# Fitting a nanobody to the strands of a DUF2642 protein

The surface covered by this nanobody was made mostly of beta strands, with a few loop and helix residues alongside. It belonged to a DUF2642 domain-containing protein from Lentilactobacillus, and it offered a mixture of nonpolar side chains, charged groups and backbone available for hydrogen bonding.

Target sequence: MTMLTIATKEISNELMNAYKNKKLVRIQTGDGTLTGSVAAVNDDQAFIERPAKGVTVVKLGSIDHVQVLN

Starting nanobody: EVQLVESGGGLVQPGGSLRLSCAASGFPSSNNYFIHWVRRAPGKGEELVARLFVAEGNTYYADSVKGRFTISADISKNTAYLQMNSLRVEDTAVYYCARFEVPDLSGGLAYATAHWGQGTLVTVSS

The predicted pose of the binder on its target:
Amino acid sequence: MTMLTIATKEISNELMNAYKNKKLVRIQTGDGTLTGSVAAVNDDQAFIERPAKGVTVVKLGSIDHVQVLN
Amino acid sequence: EVQLVESGGGLVQPGGSLRLSCAASGFPSSNNYFIHWVRRAPGKGEELVARLFVAEGNTYYADSVKGRFTISADISKNTAYLQMNSLRVEDTAVYYCARFEVPDLSGGLAYATAHWGQGTLVTVSS
Repeated sequence: MTMLTIATKEISNELMNAYKNKKLVRIQTGDGTLTGSVAAVNDDQAFIERPAKGVTVVKLGSIDHVQVLN
Repeated sequence: EVQLVESGGGLVQPGGSLRLSCAASGFPSSNNYFIHWVRRAPGKGEELVARLFVAEGNTYYADSVKGRFTISADISKNTAYLQMNSLRVEDTAVYYCARFEVPDLSGGLAYATAHWGQGTLVTVSS
């Protein structure tokens, strides 16, 4: 059973929308902040690509805030 | 010892096709990784051409190649491919594959481990 909170579900939807619309995102977690494009989102993780830096894996449940950048 | 070896490059006329291969060895049997194809043309920087998340099938293509190039993987052969159709002179470059292994997370985020091949030259010229 996937244990998603309402806040985590909203974050997942926001990231999926950024993925579909090819928007950059700024993601805040307790372990740090990162900015990049959304390469994929699954049930419990987001995959964020930064140019020349590759892919960073983020637990959805660890995300405090997502800011979609224009 | 992990290793990525690109192959399939060569000289081709405009409008032609090539299929690049990226054969992996020494990696664990897994589909939990990303494959990038990156190219570097003379006098230009690196361009991410295509990306594949092998586990879930998510793809990205640069606008310059969209509709002409297709990225794929054969997990059983531990090999990724770039099918390049309708080639143009502007596609001339050294093509690199990169493999980013998704780590198990112990915290909230982690960087995927990057491994790069040596590259294969594609020349599109009449």

Residues are numbered sequentially along each chain, without an antibody numbering scheme. All three of the nanobody's binding loops, CDR1, CDR2 and CDR3, met the target, and CDR3 formed backbone hydrogen bonds along the target strand from Val55 to Lys59. Each trial altered the running best, initially the starting nanobody. Every structure and outcome here was computed, and none was confirmed by experiment.

## Trial 1: F34D

Consider F34D, which replaced a CDR1 phenylalanine resting against the target's Ala39, Phe47 and Val55. Relative to the running best, predicted affinity was lowered. The variant could not be placed reliably on the target, so its contacts were unknown. A small, charged aspartate was probably a poor match for three nonpolar neighbours.

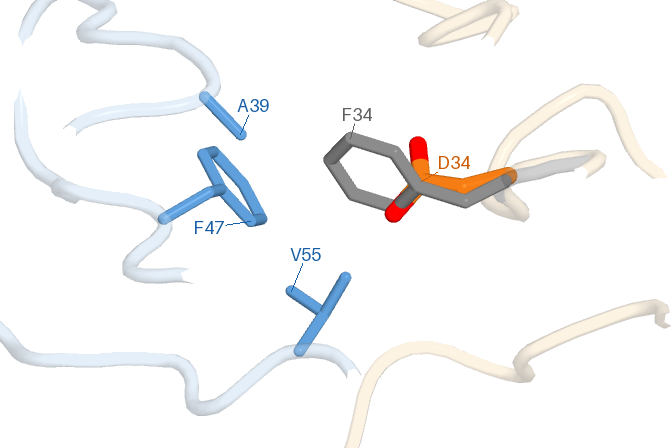
F34D laid onto the earlier pose, with the old side chain gray, the new one orange, and target residues Ala39, Phe47 and Val55 blue. Each close-up shows one of several predicted models, with close polar atoms joined by dashes; the text counts only contacts that most of the models share.

## Trial 2: V102M

The binder's Val102, in CDR3, leaned on the target's Phe47. As a result of V102M, computed affinity decreased. No dependable binding arrangement emerged. Methionine is also nonpolar, so the difficulty may have been its greater length and flexibility compared with compact, branched valine.

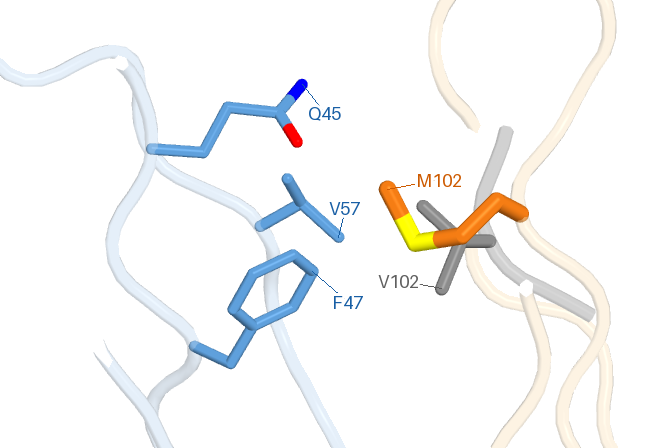
V102M laid onto the earlier pose, near target residues Gln45, Phe47 and Val57.

## Trial 3: N58W

The binder was altered by N58W in CDR2, where asparagine had hydrogen-bonded to the target's Tyr19 and touched its Ala40. Its predicted grip was thereby loosened. The modelled complex was uncertain, but a bulky tryptophan would plausibly struggle to reproduce the hydrogen bond of a small amide.

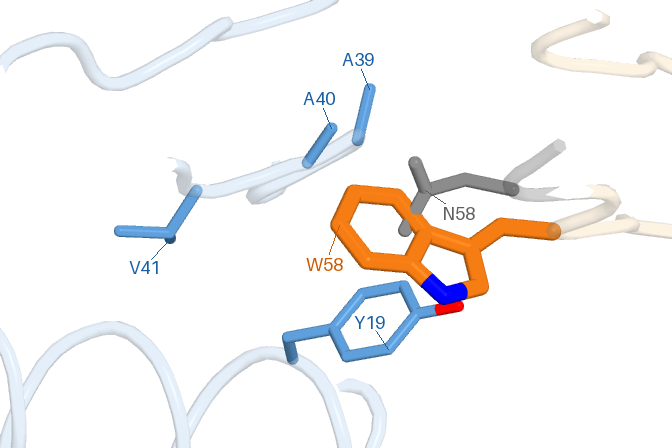
N58W with target residues Tyr19, Ala39, Ala40 and Val41.

## Trial 4: Y111F

Tyr111 in the binder's CDR3 lay against the target's Thr56. If Y111F was introduced, binding was expected to stay about the same, and the running best was retained. Phenylalanine only grazed the target's Val55 and Thr56. Since the two side chains differ by just a hydroxyl, that group apparently contributed little.

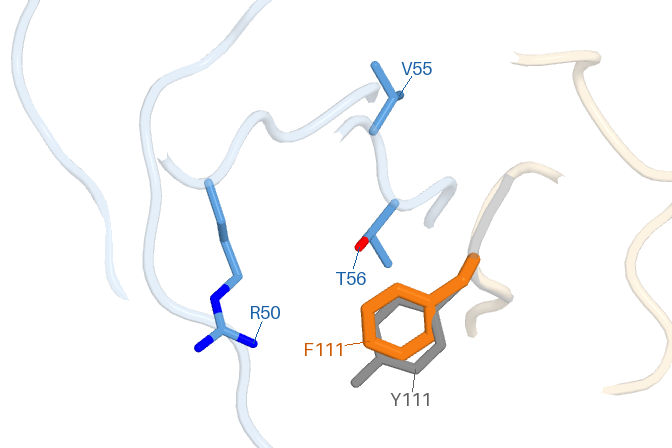
Y111F with target residues Arg50, Val55 and Thr56.

## Trial 5: F34M

F34M put methionine in place of the binder ring that met the target's Ala39, Phe47 and Val55. Predicted binding after this substitution was worse than that of the running best. The variant's position was unresolved. Nonpolar character alone seemed insufficient here, perhaps because a flexible chain cannot cover the patch as a flat ring does.

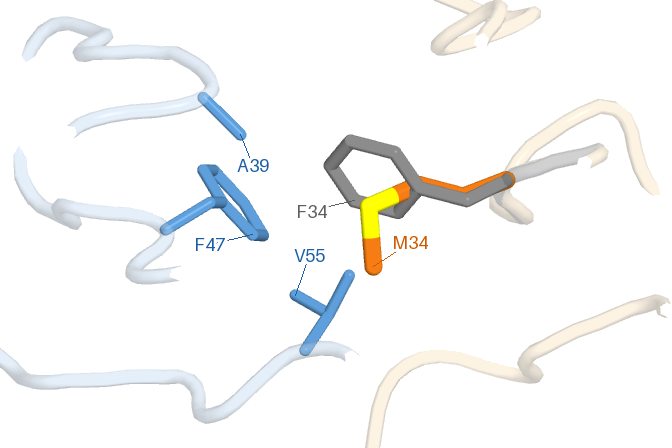
F34M laid onto the earlier pose, beside target residues Ala39, Phe47 and Val55.

## Trial 6: V102M and P103T

Consider V102M together with P103T in CDR3, where valine contacted the target's Phe47 and proline brushed its Val57. Modelled affinity fell below that of the running best. There was no trustworthy structure to inspect. V102M had already been unfavourable alone, and replacing the rigid proline next door did not rescue it. The threonine's own effect remained unknown.

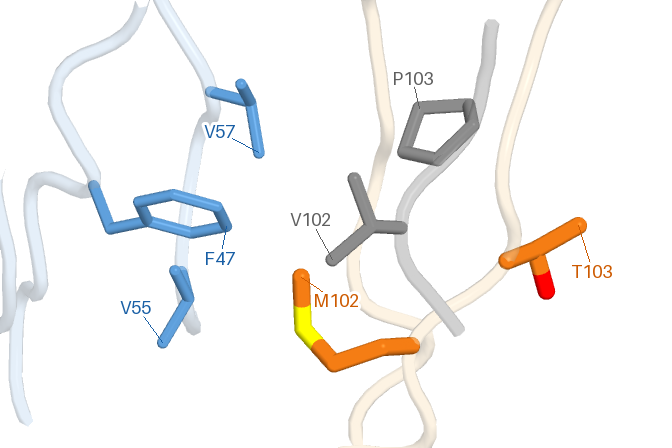
V102M and P103T with target residues Phe47, Val55 and Val57.

## Trial 7: F34W and Y111N

The binder's Phe34 sat against the target's Ala39, Phe47 and Val55, while the binder's Tyr111 met the target's Thr56. As a result of F34W and Y111N, predicted affinity decreased. The new contacts could not be established. Tryptophan may have been too large for the patch, although neither substitution was tested alone.

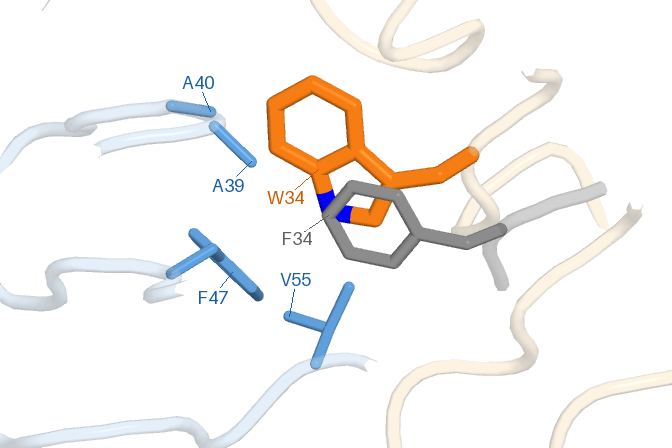
F34W with target residues Ala39, Ala40, Phe47 and Val55.

## Trial 8: F34M and G107Q

The binder was altered by F34M, at the same nonpolar patch, and by G107Q, at a CDR3 glycine that lightly touched the target's Asp31 and Lys59. Its computed hold on the target weakened. The binding geometry was again doubtful. Losing the binder's Phe34 could account for the result, as in trial 5, and any help from glutamine was too little to compensate.

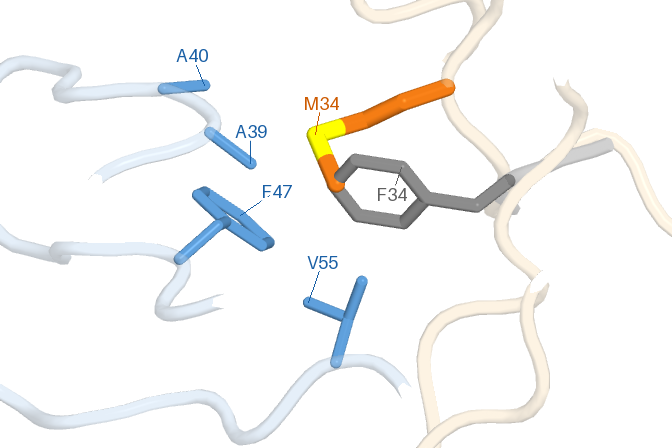
F34M with target residues Ala39, Ala40, Phe47 and Val55.

## Trial 9: F100A and A112Y

In CDR3, Phe100 covered the target's Gly54, while Ala112 nestled against the target's Val55 and shared a backbone hydrogen bond with it. If F100A and A112Y were introduced together, binding was predicted to weaken. No reliable placement was found. Removing one ring may have left a gap, or adding another may have crowded the paired backbones, and this trial could not separate the two.

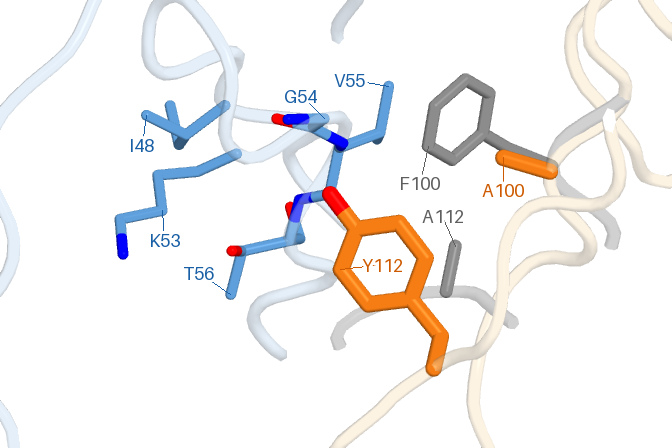
F100A and A112Y laid onto the earlier pose, with target residues Ile48, Lys53, Gly54, Val55 and Thr56.

## Trial 10: Y111D

Y111D exchanged the binder tyrosine beside the target's Thr56 for a short, negatively charged side chain. Predicted binding afterwards was far better than that of the running best, and Y111D was carried forward.

The new Asp111 formed a salt bridge with the target's Arg50 and a hydrogen bond with its Thr56. This part of the surface presented a positive charge and a hydroxyl, both natural partners for a carboxylate. That match probably explained why aspartate outperformed both tyrosine and phenylalanine.

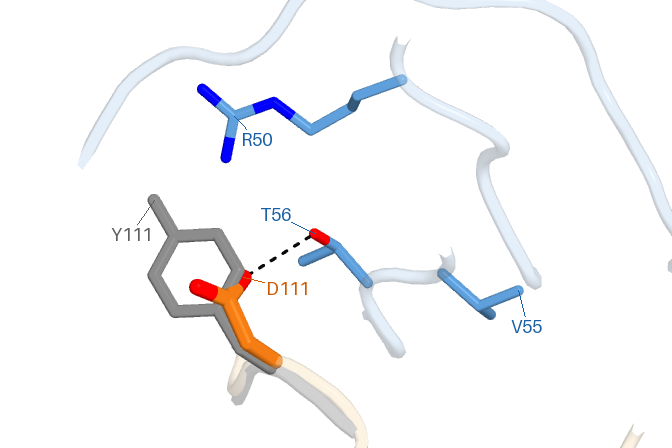
Y111D with target residues Arg50, Val55 and Thr56.

## Trial 11: E56V

Consider E56V, at a CDR2 glutamate that lay against the target's Asn42 and hydrogen-bonded to it. Relative to the running best, predicted affinity was greatly lowered. Valine made no consistent contact, and the binder's Asn58 also lost its hydrogen bond to the target's Tyr19 and its contact with Ala40. A long polar side chain at binder position 56 may have helped seat this whole stretch of the loop.

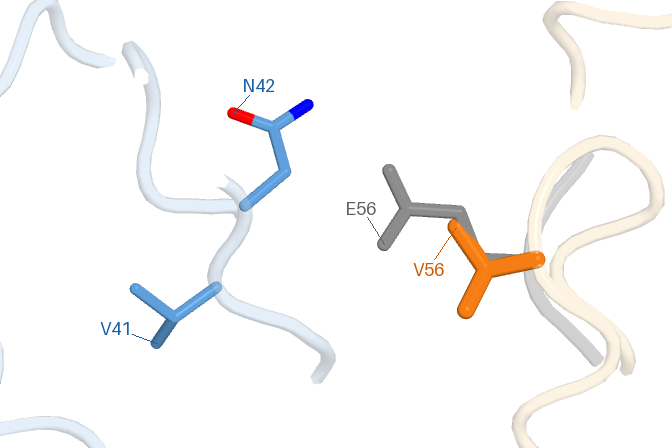
E56V with target residues Val41 and Asn42.

## Trial 12: F100R and L105I

Within CDR3, Phe100 rested on the target's Gly54, and Leu105 lay across the target's Val57, Val58 and Lys59. As a result of F100R and L105I, computed affinity dropped sharply.

Arginine touched the target's Gly54 and Val55. Isoleucine kept the target's Val57 and Lys59, adding a backbone hydrogen bond to the latter, but lost Val58, while the binder's Leu109 gained contact with the target's Asp31. A charge on a nonpolar spot or a less suitable branching pattern could each have been costly, and neither could be singled out.

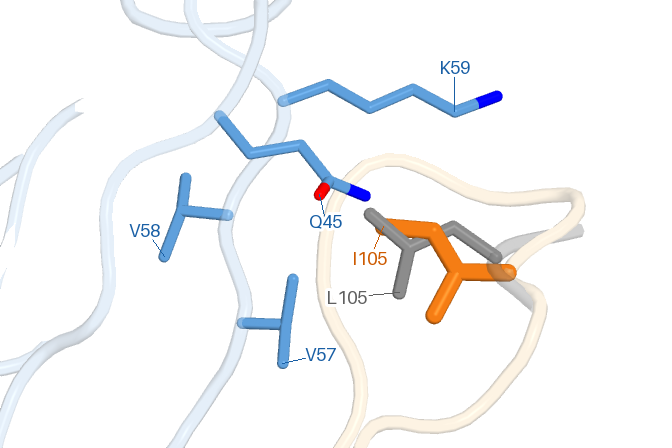
L105I with target residues Gln45, Val57, Val58 and Lys59.

## Trial 13: G108D

The binder was altered by G108D, at a CDR3 glycine whose backbone hydrogen-bonded to the target's Asp31 and to the backbone of its Lys59. Its predicted grip stayed much as it was, and the substitution was not kept.

Aspartate preserved both bonds and touched the target's Thr29, Asp31 and Ser62. It added hydrogen bonds to that serine and to the target backbone at Gly30 and Asp31. However, it also brought a negative charge close to the target's Asp31, and repulsion may have cancelled the gains.

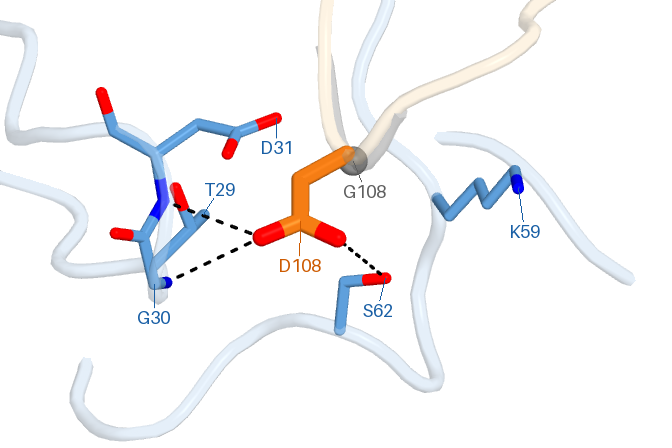
G108D with target residues Thr29, Gly30, Asp31, Lys59 and Ser62.

## Trial 14: F100P

The ring of the binder's Phe100 lay over the target's Gly54. If F100P was introduced, binding was expected to weaken greatly. The complex was too uncertain for contacts to be read. Proline removes the aromatic surface and restricts the backbone, and either change could have disturbed the way CDR3 met the target.

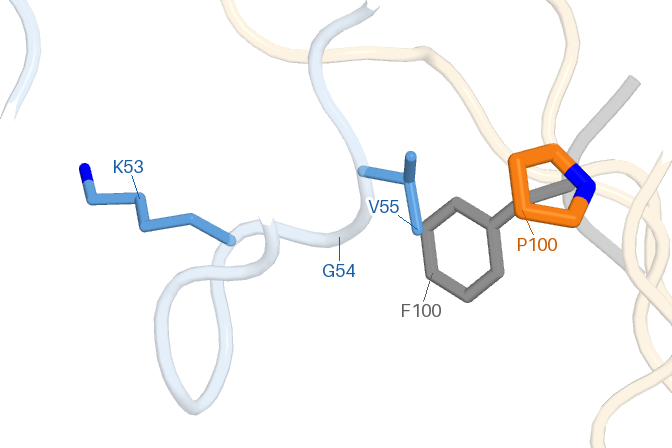
F100P with target residues Lys53, Gly54 and Val55.

## Trial 15: F53L

F53L replaced a CDR2 ring that pressed against the target's Ala40 and Phe47. Modelled binding after the substitution was far worse than that of the running best.

Leucine reached the same two residues, but contacts changed elsewhere. The binder's Phe34 lost the target's Ala39, and the binder's Asn58 lost both its hydrogen bond and its packing with the target's Tyr19. A new salt bridge from binder Asp63 to target Lys22 and a backbone hydrogen bond from binder Leu105 to target Lys59 did not compensate. The ring may have helped position its neighbours.

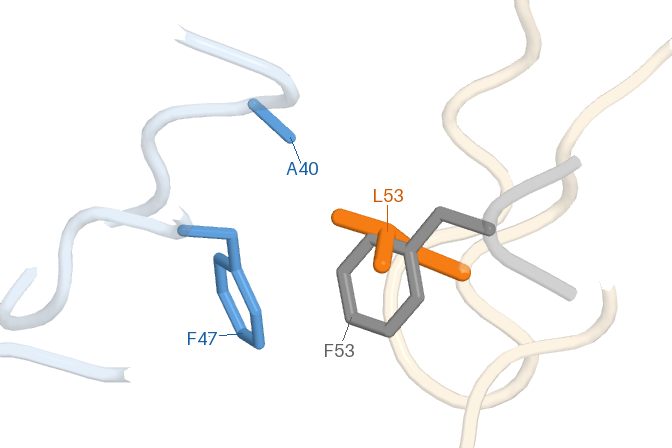
F53L with target residues Ala40 and Phe47.

## Trial 16: L105W

Consider L105W, which enlarged the binder side chain spanning the target's Val57, Val58 and Lys59. Predicted affinity fell far below that of the running best. Tryptophan merely skimmed that lysine, and the binder's Val102 lost contact with the target's Val57, although the binder's Leu109 gained the target's Asp31, Gly32 and Leu34. The large ring probably could not settle where leucine had, shifting the loop.

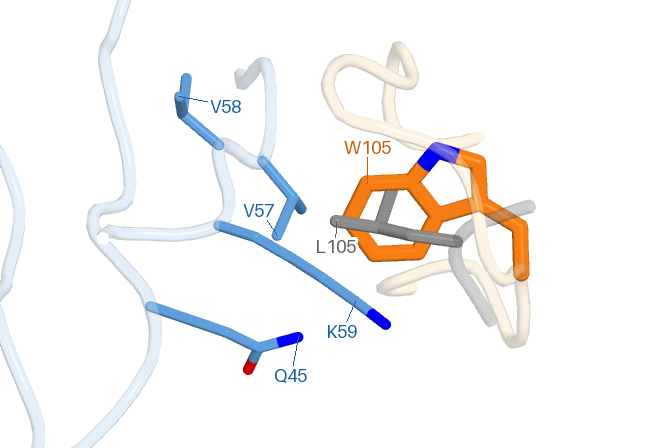
L105W with target residues Gln45, Val57, Val58 and Lys59.

## Trial 17: L109W

Leu109 in the binder's CDR3 touched the target's Thr56 and Val58. As a result of L109W, predicted affinity increased, and the substitution joined Y111D in the running best.

Tryptophan kept both contacts and extended to the target's Thr29 and Leu34, while the binder's Phe100 gained the target's Val55. In contrast to binder position 105, this site apparently had room for a broad ring and additional surface for it to cover.

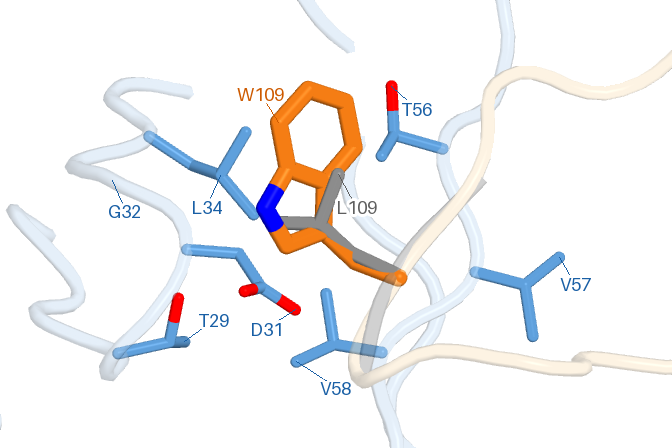
L109W with target residues Thr29, Asp31, Gly32, Leu34, Thr56, Val57 and Val58.

## Trial 18: E56Q and V102I

The binder was altered by E56Q and V102I. In the running best, the glutamate hydrogen-bonded to the target's Asn42, and the valine contacted the target's Phe47 and Val57. The computed grip was tightened, and both substitutions were carried forward.

Glutamine kept the bond to the target's Asn42, lay against that residue and added a hydrogen bond to the target backbone at Val41. Unlike a carboxylate, its amide can donate hydrogen bonds as well as accept them. Isoleucine kept valine's partners and may have filled the space more fully while preserving the branch near the backbone that methionine lacked. Either substitution, or both, could have supplied the gain.

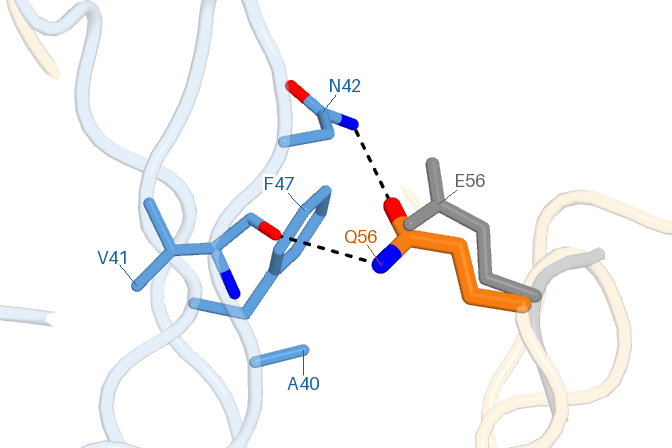
E56Q with target residues Ala40, Val41, Asn42 and Phe47.

## Trial 19: G108Y

The binder's Gly108 still made backbone hydrogen bonds to the target's Asp31 and Lys59. If G108Y was introduced, binding was predicted to remain about the same, so glycine stayed.

Tyrosine lay against the target's Gly30, Asp31 and Ser62. The bond to the target's Lys59 survived and the one to Asp31 disappeared, while the binder's Trp109 gained a hydrogen bond to that aspartate's backbone. These changes may have roughly balanced.

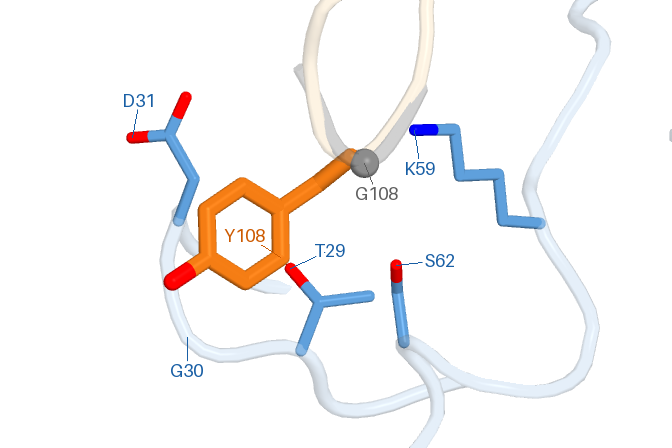
G108Y with target residues Thr29, Gly30, Asp31, Lys59 and Ser62.

## The best design and what this target wants

The best design overall came from trial 18 and carried E56Q, V102I, L109W and Y111D. Its predicted binding was far better than that of the start, and its interface was modelled with confidence.

Final sequence: EVQLVESGGGLVQPGGSLRLSCAASGFPSSNNYFIHWVRRAPGKGEELVARLFVAQGNTYYADSVKGRFTISADISKNTAYLQMNSLRVEDTAVYYCARFEIPDLSGGWADATAHWGQGTLVTVSS

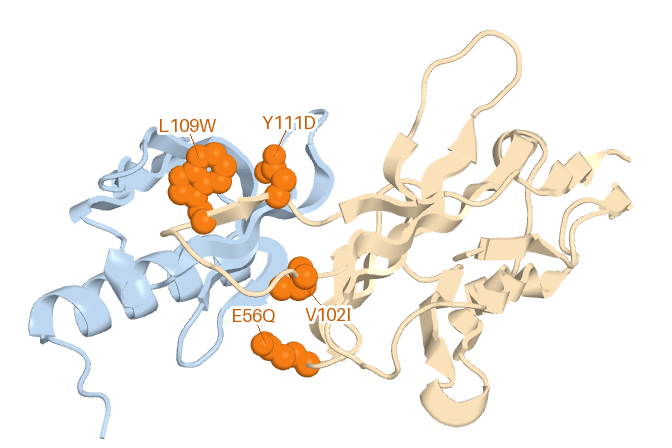
The whole final complex, with the target pale blue, the binder pale orange and the side chains that differ from the start as orange spheres.

The predictions favored a binder whose CDR3 backbone paired with the target's Val55, Val57 and Lys59, surrounded by nonpolar side chains of particular shapes. On the binder, that meant phenylalanines at 34 and 53 around the target's Phe47, another at 100 over the target's Gly54, valine or isoleucine at 102, leucine at 105, and tryptophan at 109 reaching the target's Leu34.

Among polar binder positions, they favored aspartate at 111 facing the target's Arg50 and Thr56, asparagine at 58 beside the target's Tyr19, and a long hydrogen-bonding side chain at 56 for the target's Asn42, with glutamine tested only alongside V102I. Binder position 108 accepted aspartate or tyrosine without clear benefit, despite the added contacts.

The binder changes to avoid, on these predictions, were replacing any of those phenylalanines, placing tryptophan at 58 or 105, using methionine at 102, and trading the polar reach of position 56 for a short nonpolar side chain.